Engineer: The starting design is a nanobody, numbered sequentially along its chain: DVQLVESGGGLVQPGGSLRLSCAASGFTSSLEAMGWFRQAPGKEREFIGAIIRFLGSAYYAISERGRFTISRDNSKNTLYLQMNSLRPEDTAVYYCAAQSLFSLGFPRPSAYDYWGQGTLVTVSS

Its target is a STAS domain-containing protein from Sphingomonadaceae: MTTIKLPARCDRAAAEALFPEFVAAMGSGATEVDGSAVTQIGQSVLQLLVSARRSGNGATITRSDALTKAAEMTGLTGELFDGDKA

The predicted pose of the binder on its target:
Amino acid sequence: MTTIKLPARCDRAAAEALFPEFVAAMGSGATEVDGSAVTQIGQSVLQLLVSARRSGNGATITRSDALTKAAEMTGLTGELFDGDKA
Amino acid sequence: DVQLVESGGGLVQPGGSLRLSCAASGFTSSLEAMGWFRQAPGKEREFIGAIIRFLGSAYYAISERGRFTISRDNSKNTLYLQMNSLRPEDTAVYYCAAQSLFSLGFPRPSAYDYWGQGTLVTVSS
């Protein structure tokens, strides 16, 4: 079990810094992503989250209001948060 | 369909440099990652590094840091591998590979949908 905490500002630099943690988590079982602190999020971190949902056992993402809104604006709500994502 | 064609391989002396190119054609705008692997005789394909579309920098296997640089020219749909300070153990067939959908399993050859035919690099006196 690996938990990855997203920073408040999830820009491209954050995606670059987080990427090794996501790669390392592939070797463990379930991955949990704590997005509760997120106040701003860009496409690079959104795509990293999509990749984590697609890969291995998938990831479970805890959302903030900002993350929820960003997912809605980009059409990614189902991919990021639906529990039956195959 | 995507086609990948490597070039730039050849014979080089120890300590030398080579730049490999991988020309991509077809539906290349759908590719989420491109990377380099190599295979020495009698060994499995070894990951060198990759460029992931949504990140700004290349990701490298830890063992290859410092000598190899991956870059991409998006206007030419070409991936490059610059190899410096070459050693005899770098002798291998070098492969370009691409993923349509990026997977976090990307260091594994099984994660790649498209492969080039390979280009031979021989490092010898």

How does it sit?

Analyst: Binder Ile52, Leu55 and Tyr59 in CDR2 and Phe102 and Phe106 in CDR3 surround target Phe19. Binder Leu104 lies between target helices, while Glu32 in CDR1 pairs with target Arg54. All structures here, like every gain, loss or unchanged result, are computed rather than measured.

Engineer: The first candidate has Gly56 to Asp, Gln99 to Met and Pro107 to Met. Only the glycine has a steady contact, a backbone hydrogen bond to target Glu16. What happens?

Analyst: Predicted affinity increases, making this the running best. Asp56 keeps that bond and forms a salt bridge with target Arg12, which also gains a backbone bond from binder Phe54. That may outweigh repulsion from Glu16, though the methionines could contribute.

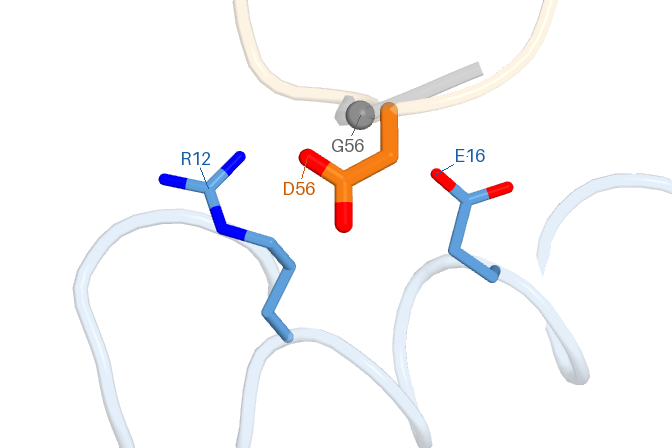
Gly56 to Asp beside target Arg12 and Glu16, with the old side chain gray, the new orange and target residues blue. In every panel, a dashed line is a polar contact in that particular model; the discussion ignores those that don't recur across predictions.

Engineer: What about Tyr59 to Leu, Leu101 to Tyr and Gly105 to Ala? Tyr59 rests on target Phe19, Leu101 on target Arg54, and Gly105 grazes target Met26 and Ser55.

Analyst: Predicted affinity decreases sharply. Leu59 still meets Phe19, but Tyr101 hardly reaches Arg54, and binder Phe54 loses its bond to target Arg12. Those losses may explain it.

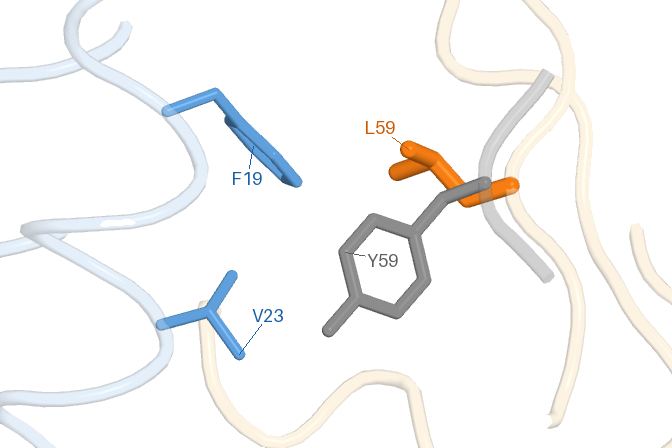
Tyr59 to Leu beside target Phe19 and Val23.

Engineer: And Gly105 to Leu alone, where CDR3 brushes target Met26 and Ser55?

Analyst: It is predicted to be advantageous and is carried forward. Leu105 lies against Met26, and binder Leu104 now reaches target Phe19. Leucine probably covers hydrophobic surface that glycine leaves exposed.

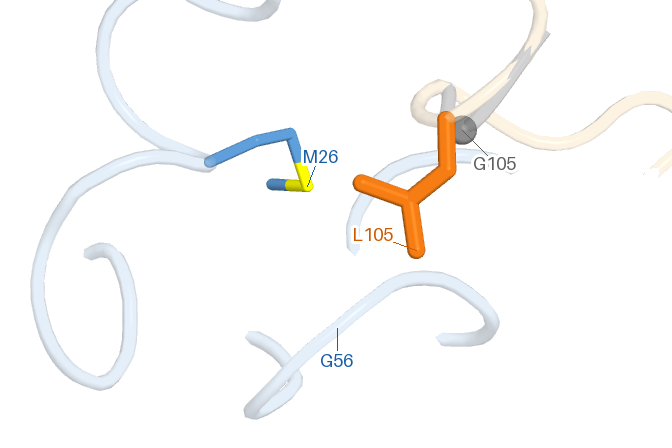
Gly105 to Leu beside target Met26 and Gly56.

Engineer: Next are Phe106 to Tyr, against target Phe19 and Val23, and Ala111 to Val, with no steady contact.

Analyst: Predicted affinity increases, and both join the running best. Tyr106 keeps the same partners, and Val111 gains none. Binder Asp56 loses its bond to target Glu16 and its packing on target Arg12, but also escapes Glu16's like charge. That relief may help, though the cause is unclear.

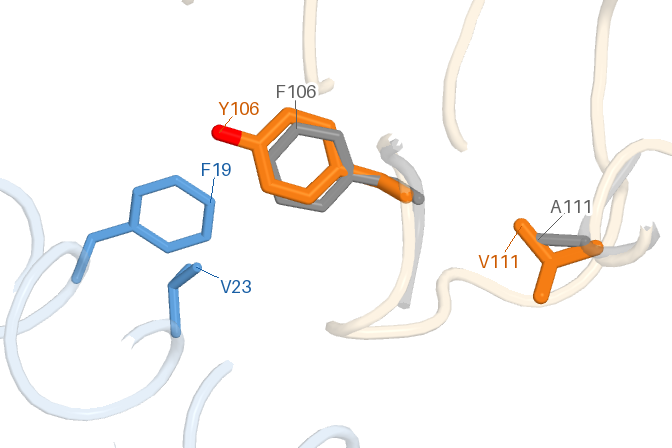
Phe106 to Tyr and Ala111 to Val, with target Phe19 and Val23.

Engineer: How about Leu101 to Gln, Leu104 to Tyr and Tyr106 to Met? Leu101 meets target Arg54, and Tyr106 target Phe19 and Val23. Leu104 nestles among target Phe19, Phe22, Met26, Ser51, Ala52 and Ser55, with a backbone bond to Ser55.

Analyst: The set is predicted to be very damaging. Tyr104 touches more residues but loses the Ser55 bond, Gln101 leaves Arg54, and Met106 leaves Val23. Extra contacts apparently need not mean a better fit.

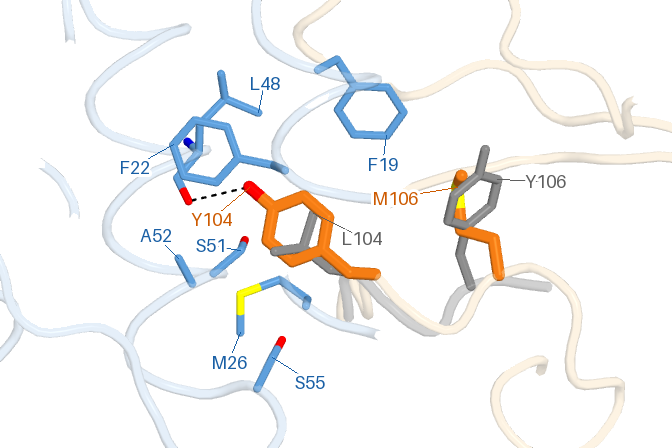
Leu104 to Tyr and Tyr106 to Met near target Phe19, Phe22, Met26 and Leu48.

Engineer: Take Phe54 to Gln, Leu104 to Val and Leu105 to Phe. Phe54 covers target Ser44, Gln47 and Leu48, and both leucines contact target Met26.

Analyst: Predicted affinity decreases greatly, and no reliable pose emerges. Shrinking two hydrophobic anchors is a possible cause.

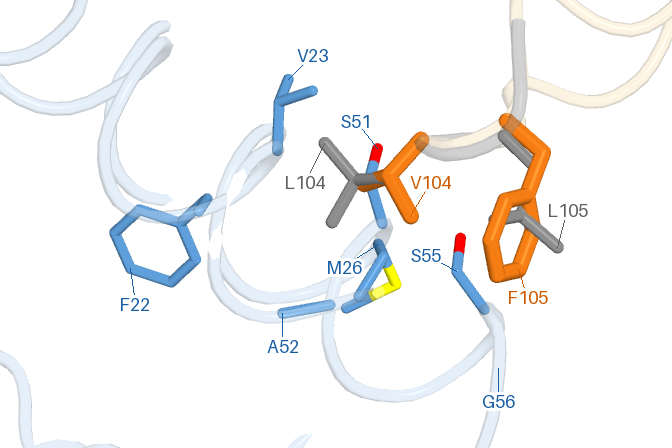
Leu104 to Val and Leu105 to Phe, laid onto the earlier pose near target Phe22, Val23 and Met26.

Engineer: What of Ile52 to Tyr, Phe102 to Met and Leu104 to His? All three originals touch target Phe19, and Phe102 also meets target Ser51 and Arg54.

Analyst: Together they are predicted to be severely damaging. The binder cannot be placed with confidence, so contacts offer no explanation.

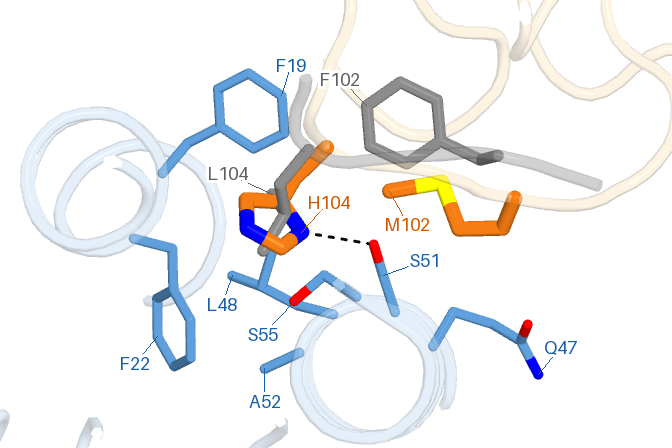
Leu104 to His and Phe102 to Met near target Phe19, Phe22 and Ser51.

Engineer: Consider Asp56 to Gly, Leu101 to Ser and Leu105 to Gly, whose respective target partners are Arg12, Arg54 and Met26.

Analyst: Predicted affinity decreases. Each smaller residue only skims its partner, suggesting that the salt bridge, the leucine packing or both are useful.

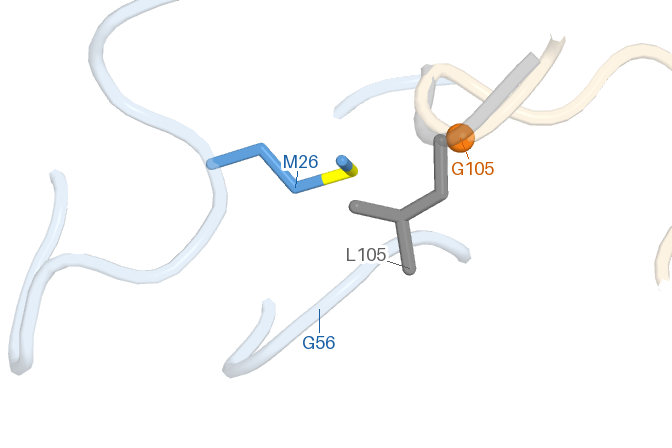
Leu105 to Gly beside target Met26 and Gly56.

Engineer: Now Phe102 to Thr, Ser103 to Thr and Leu104 to Tyr. This CDR3 stretch covers target Phe19 and Ser51, with Ser103 just reaching target Ser55.

Analyst: Predicted affinity decreases steeply, with no dependable pose. Removing one ring and adding another nearby may spoil the loop's fit.

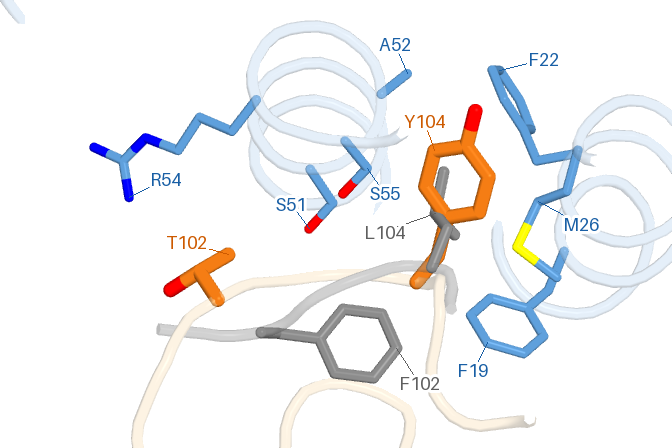
Leu104 to Tyr and Phe102 to Thr near target Phe19, Ser51 and Arg54.

Engineer: What follows from Leu101 to Asp, at target Arg54, with Tyr106 to Ala, at target Phe19 and Val23?

Analyst: The pair is predicted to be highly damaging. Neither new residue holds a contact, and binder Leu104 stops packing against target Ser55. Aspartate forms no salt bridge with Arg54, so leucine may suit the arginine's nonpolar stem better.

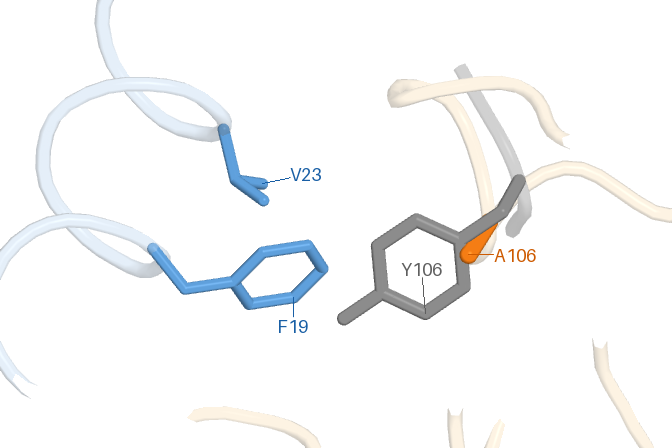
Tyr106 to Ala beside target Phe19 and Val23.

Engineer: And Ser57 to Ala, Phe102 to Arg and Leu104 to Tyr? Ser57 grazes target Glu16, while the others share target Phe19 and Ser51.

Analyst: There is a large decrease in predicted affinity, and the pose is uncertain. Charge and added bulk may be unwelcome on this hydrophobic patch.

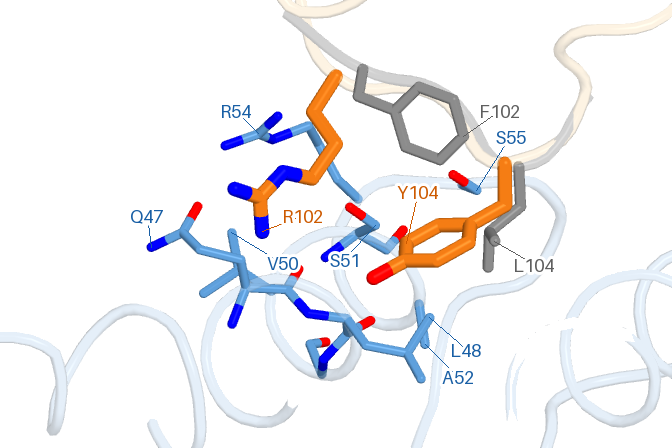
Leu104 to Tyr and Phe102 to Arg, laid onto the earlier pose near target Leu48, Ser51 and Arg54.

Engineer: Next come Leu55 to Ile, Ser57 to Leu and Val111 to Ser. Leu55 sits on target Ala15 and Phe19, Ser57 brushes target Glu16, and Val111 has no steady partner.

Analyst: This candidate is predicted to be damaging. Ile55 trades Ala15 for Glu16 and a backbone bond to target Arg12, and Leu57 also presses on Glu16. Crowding an acid with nonpolar groups could be costly.

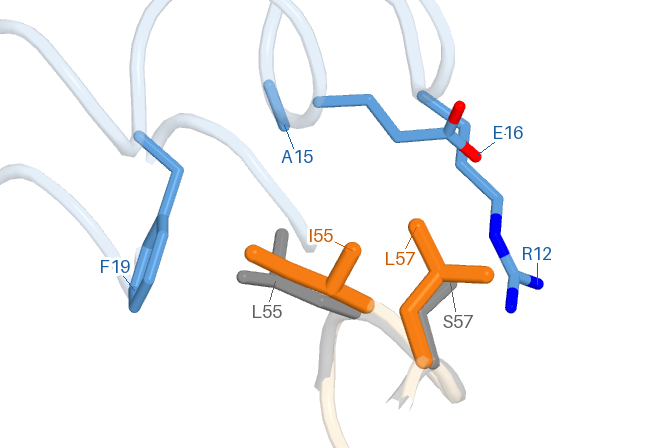
Leu55 to Ile and Ser57 to Leu near target Arg12, Ala15, Glu16 and Phe19.

Engineer: How do Leu55 to Phe, Ser103 to Gly and Leu104 to Asp fare? Both leucines contact target Phe19, and the serine skims target Ser55.

Analyst: Predicted affinity decreases heavily, leaving no trustworthy pose. Burying a charge at binder position 104 would probably be expensive, but that substitution is not isolated.

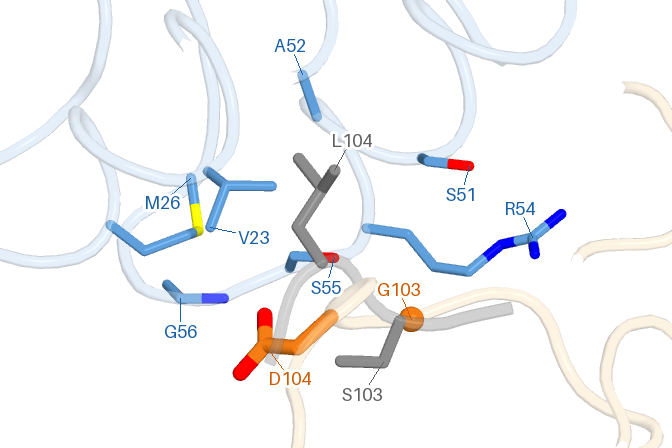
Leu104 to Asp and Ser103 to Gly, laid onto the earlier pose near target Met26, Ala52 and Ser55.

Engineer: What about Leu104 to Ile alone, in the pocket lined by target Phe22, Met26, Ser51 and Ala52?

Analyst: Even this is predicted to be very damaging. Ile104 keeps the backbone bond to target Ser55 but exchanges Ser51 and Ala52 for target Val23, which binder Tyr106 loses. The pocket seems to select leucine's shape, since isoleucine is the same size but branches nearer the backbone.

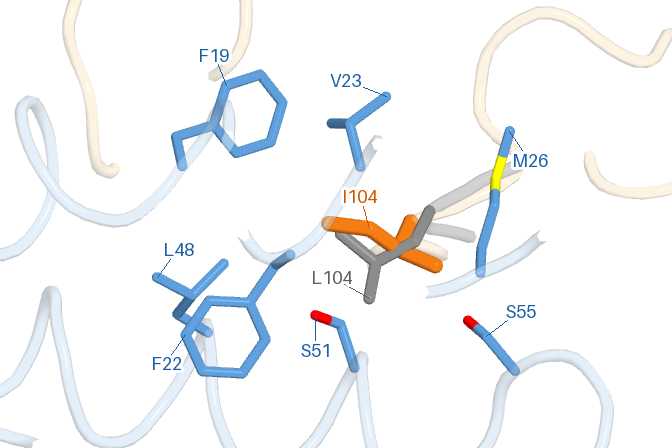
Leu104 to Ile among target Phe19, Phe22, Val23, Met26 and Ser55.

Engineer: Then Glu32 to Trp, at the salt bridge with target Arg54, plus Leu104 to Tyr in that same pocket?

Analyst: Predicted affinity decreases sharply, and the placement is unreliable. The missing charge, an oversized pocket residue or both could be responsible.

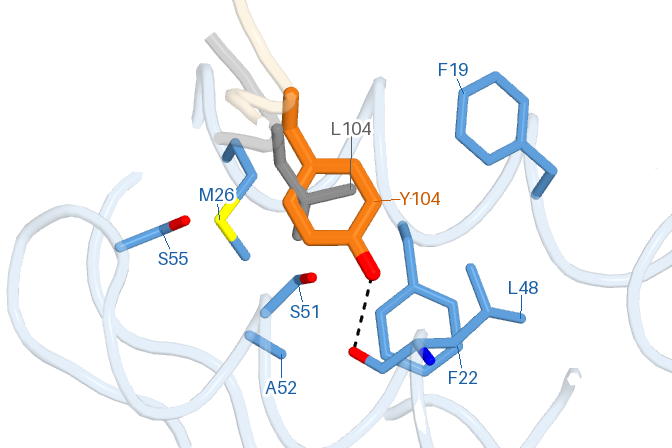
Leu104 to Tyr near target Phe22, Met26, Leu48 and Ala52.

Engineer: Consider Ser57 to Lys, at the edge of target Glu16, and Val111 to Ser, which lacks a steady contact.

Analyst: They are predicted to be tolerated, with essentially no change, so the running best stands. Lys57 forms a salt bridge with Glu16, whose benefit may be small or offset by Ser111.

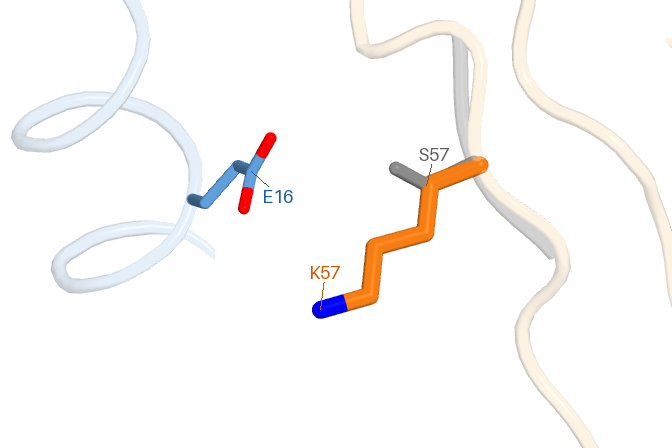
Ser57 to Lys beside target Glu16.

Engineer: What of Leu55 to Val, Asp56 to Thr and Leu101 to Asp? Leu55 covers target Ala15 and Phe19, Asp56 pairs with target Arg12, and Leu101 meets target Arg54.

Analyst: The combination is predicted to be strongly damaging. Thr56 hydrogen-bonds to target Glu16, but the salt bridge goes, Asp101 misses Arg54, and binder Val55 and Leu104 lose Phe19. Lost packing plausibly contributes, although binder Phe54 now reaches Phe19.

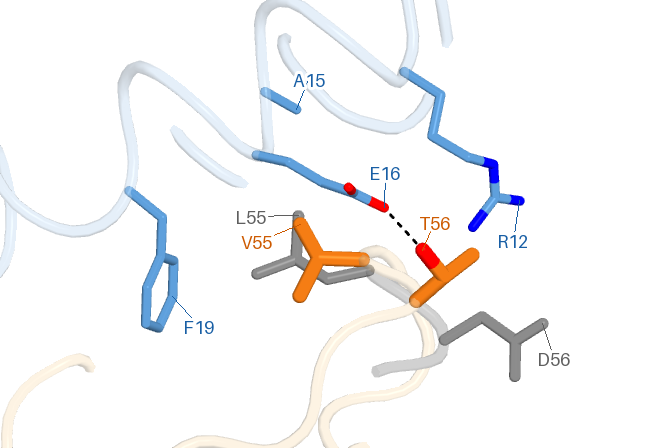
Leu55 to Val and Asp56 to Thr near target Arg12, Ala15, Glu16 and Phe19.

Engineer: And Ser57 to Lys, Ser100 to Arg and Ser103 to Asn? Ser57 grazes target Glu16, Ser103 grazes target Ser55, and Ser100 has no steady partner.

Analyst: Predicted affinity increases, giving a new running best. Lys57 pairs with Glu16, Asn103 packs against Ser55 and hydrogen-bonds to it, and Arg100 stays unpartnered. Binder Asp56 loses its salt bridge, and Phe102 leaves target Ser51. Since the earlier Lys57 candidate is neutral, Asn103 is a plausible contributor, though unproven.

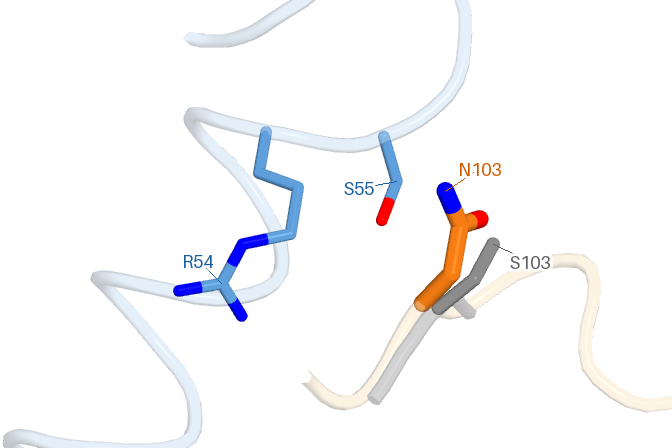
Ser103 to Asn beside target Arg54 and Ser55.

Engineer: How about Phe102 to Leu? The phenylalanine rests on target Phe19 and makes a backbone bond to target Arg54.

Analyst: Predicted affinity decreases. Leu102 keeps that bond but swaps Phe19 for target Ser51, and binder Asn103 loses its hydrogen bond to target Ser55. The aromatic contact probably helps position the loop.

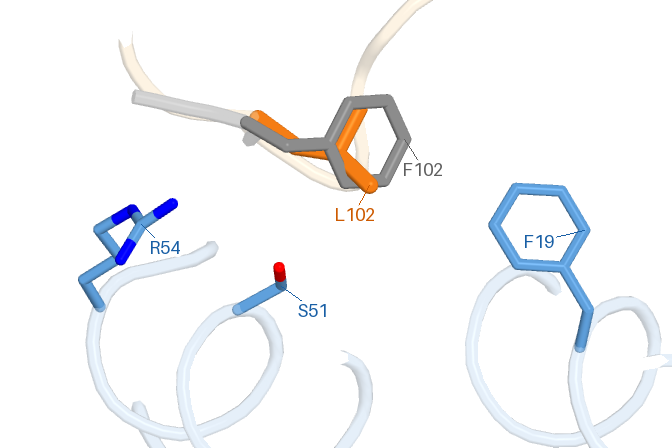
Phe102 to Leu beside target Phe19, Ser51 and Arg54.

Engineer: Which design is best overall?

Analyst: The one carrying Asp56, Lys57, Met99, Arg100, Asn103, Leu105, Tyr106, Met107 and Val111. Its interface is confidently modelled, and its predicted affinity is far above the start's: DVQLVESGGGLVQPGGSLRLSCAASGFTSSLEAMGWFRQAPGKEREFIGAIIRFLDKAYYAISERGRFTISRDNSKNTLYLQMNSLRPEDTAVYYCAAMRLFNLLYMRPSVYDYWGQGTLVTVSS

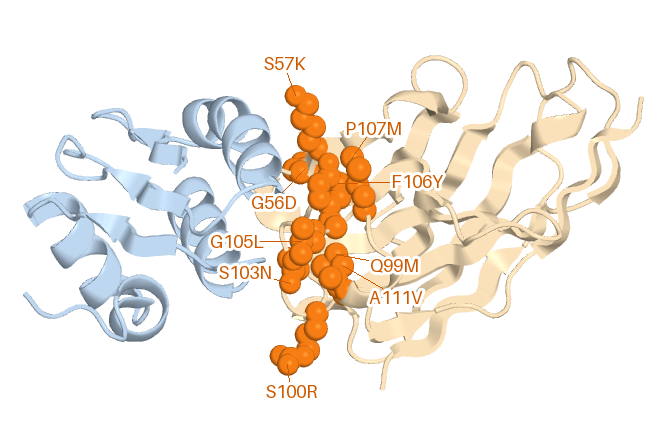
The final complex, with the target pale blue, the binder pale orange and side chains that differ from the start as orange spheres.

Engineer: So what does this target want from a binder?

Analyst: The predictions favor closely fitted hydrophobic packing, most clearly from binder Leu104 between the helices. Binder Ile52, Leu55, Tyr59 and aromatics at 102 and 106 enclose target Phe19. Binder Phe54 covers target Leu48, while leucines at 101 and 105 suit target Arg54 and Met26. At the rim, binder Lys57 and Asn103 offer polar partners to target Glu16 and Ser55, though their separate value is uncertain.

The predictions argue against replacing binder Leu104, even with isoleucine, removing the ring at 102 or leaving glycine at 105. Polar residues at 101 also look unfavorable, though they appear only alongside other substitutions.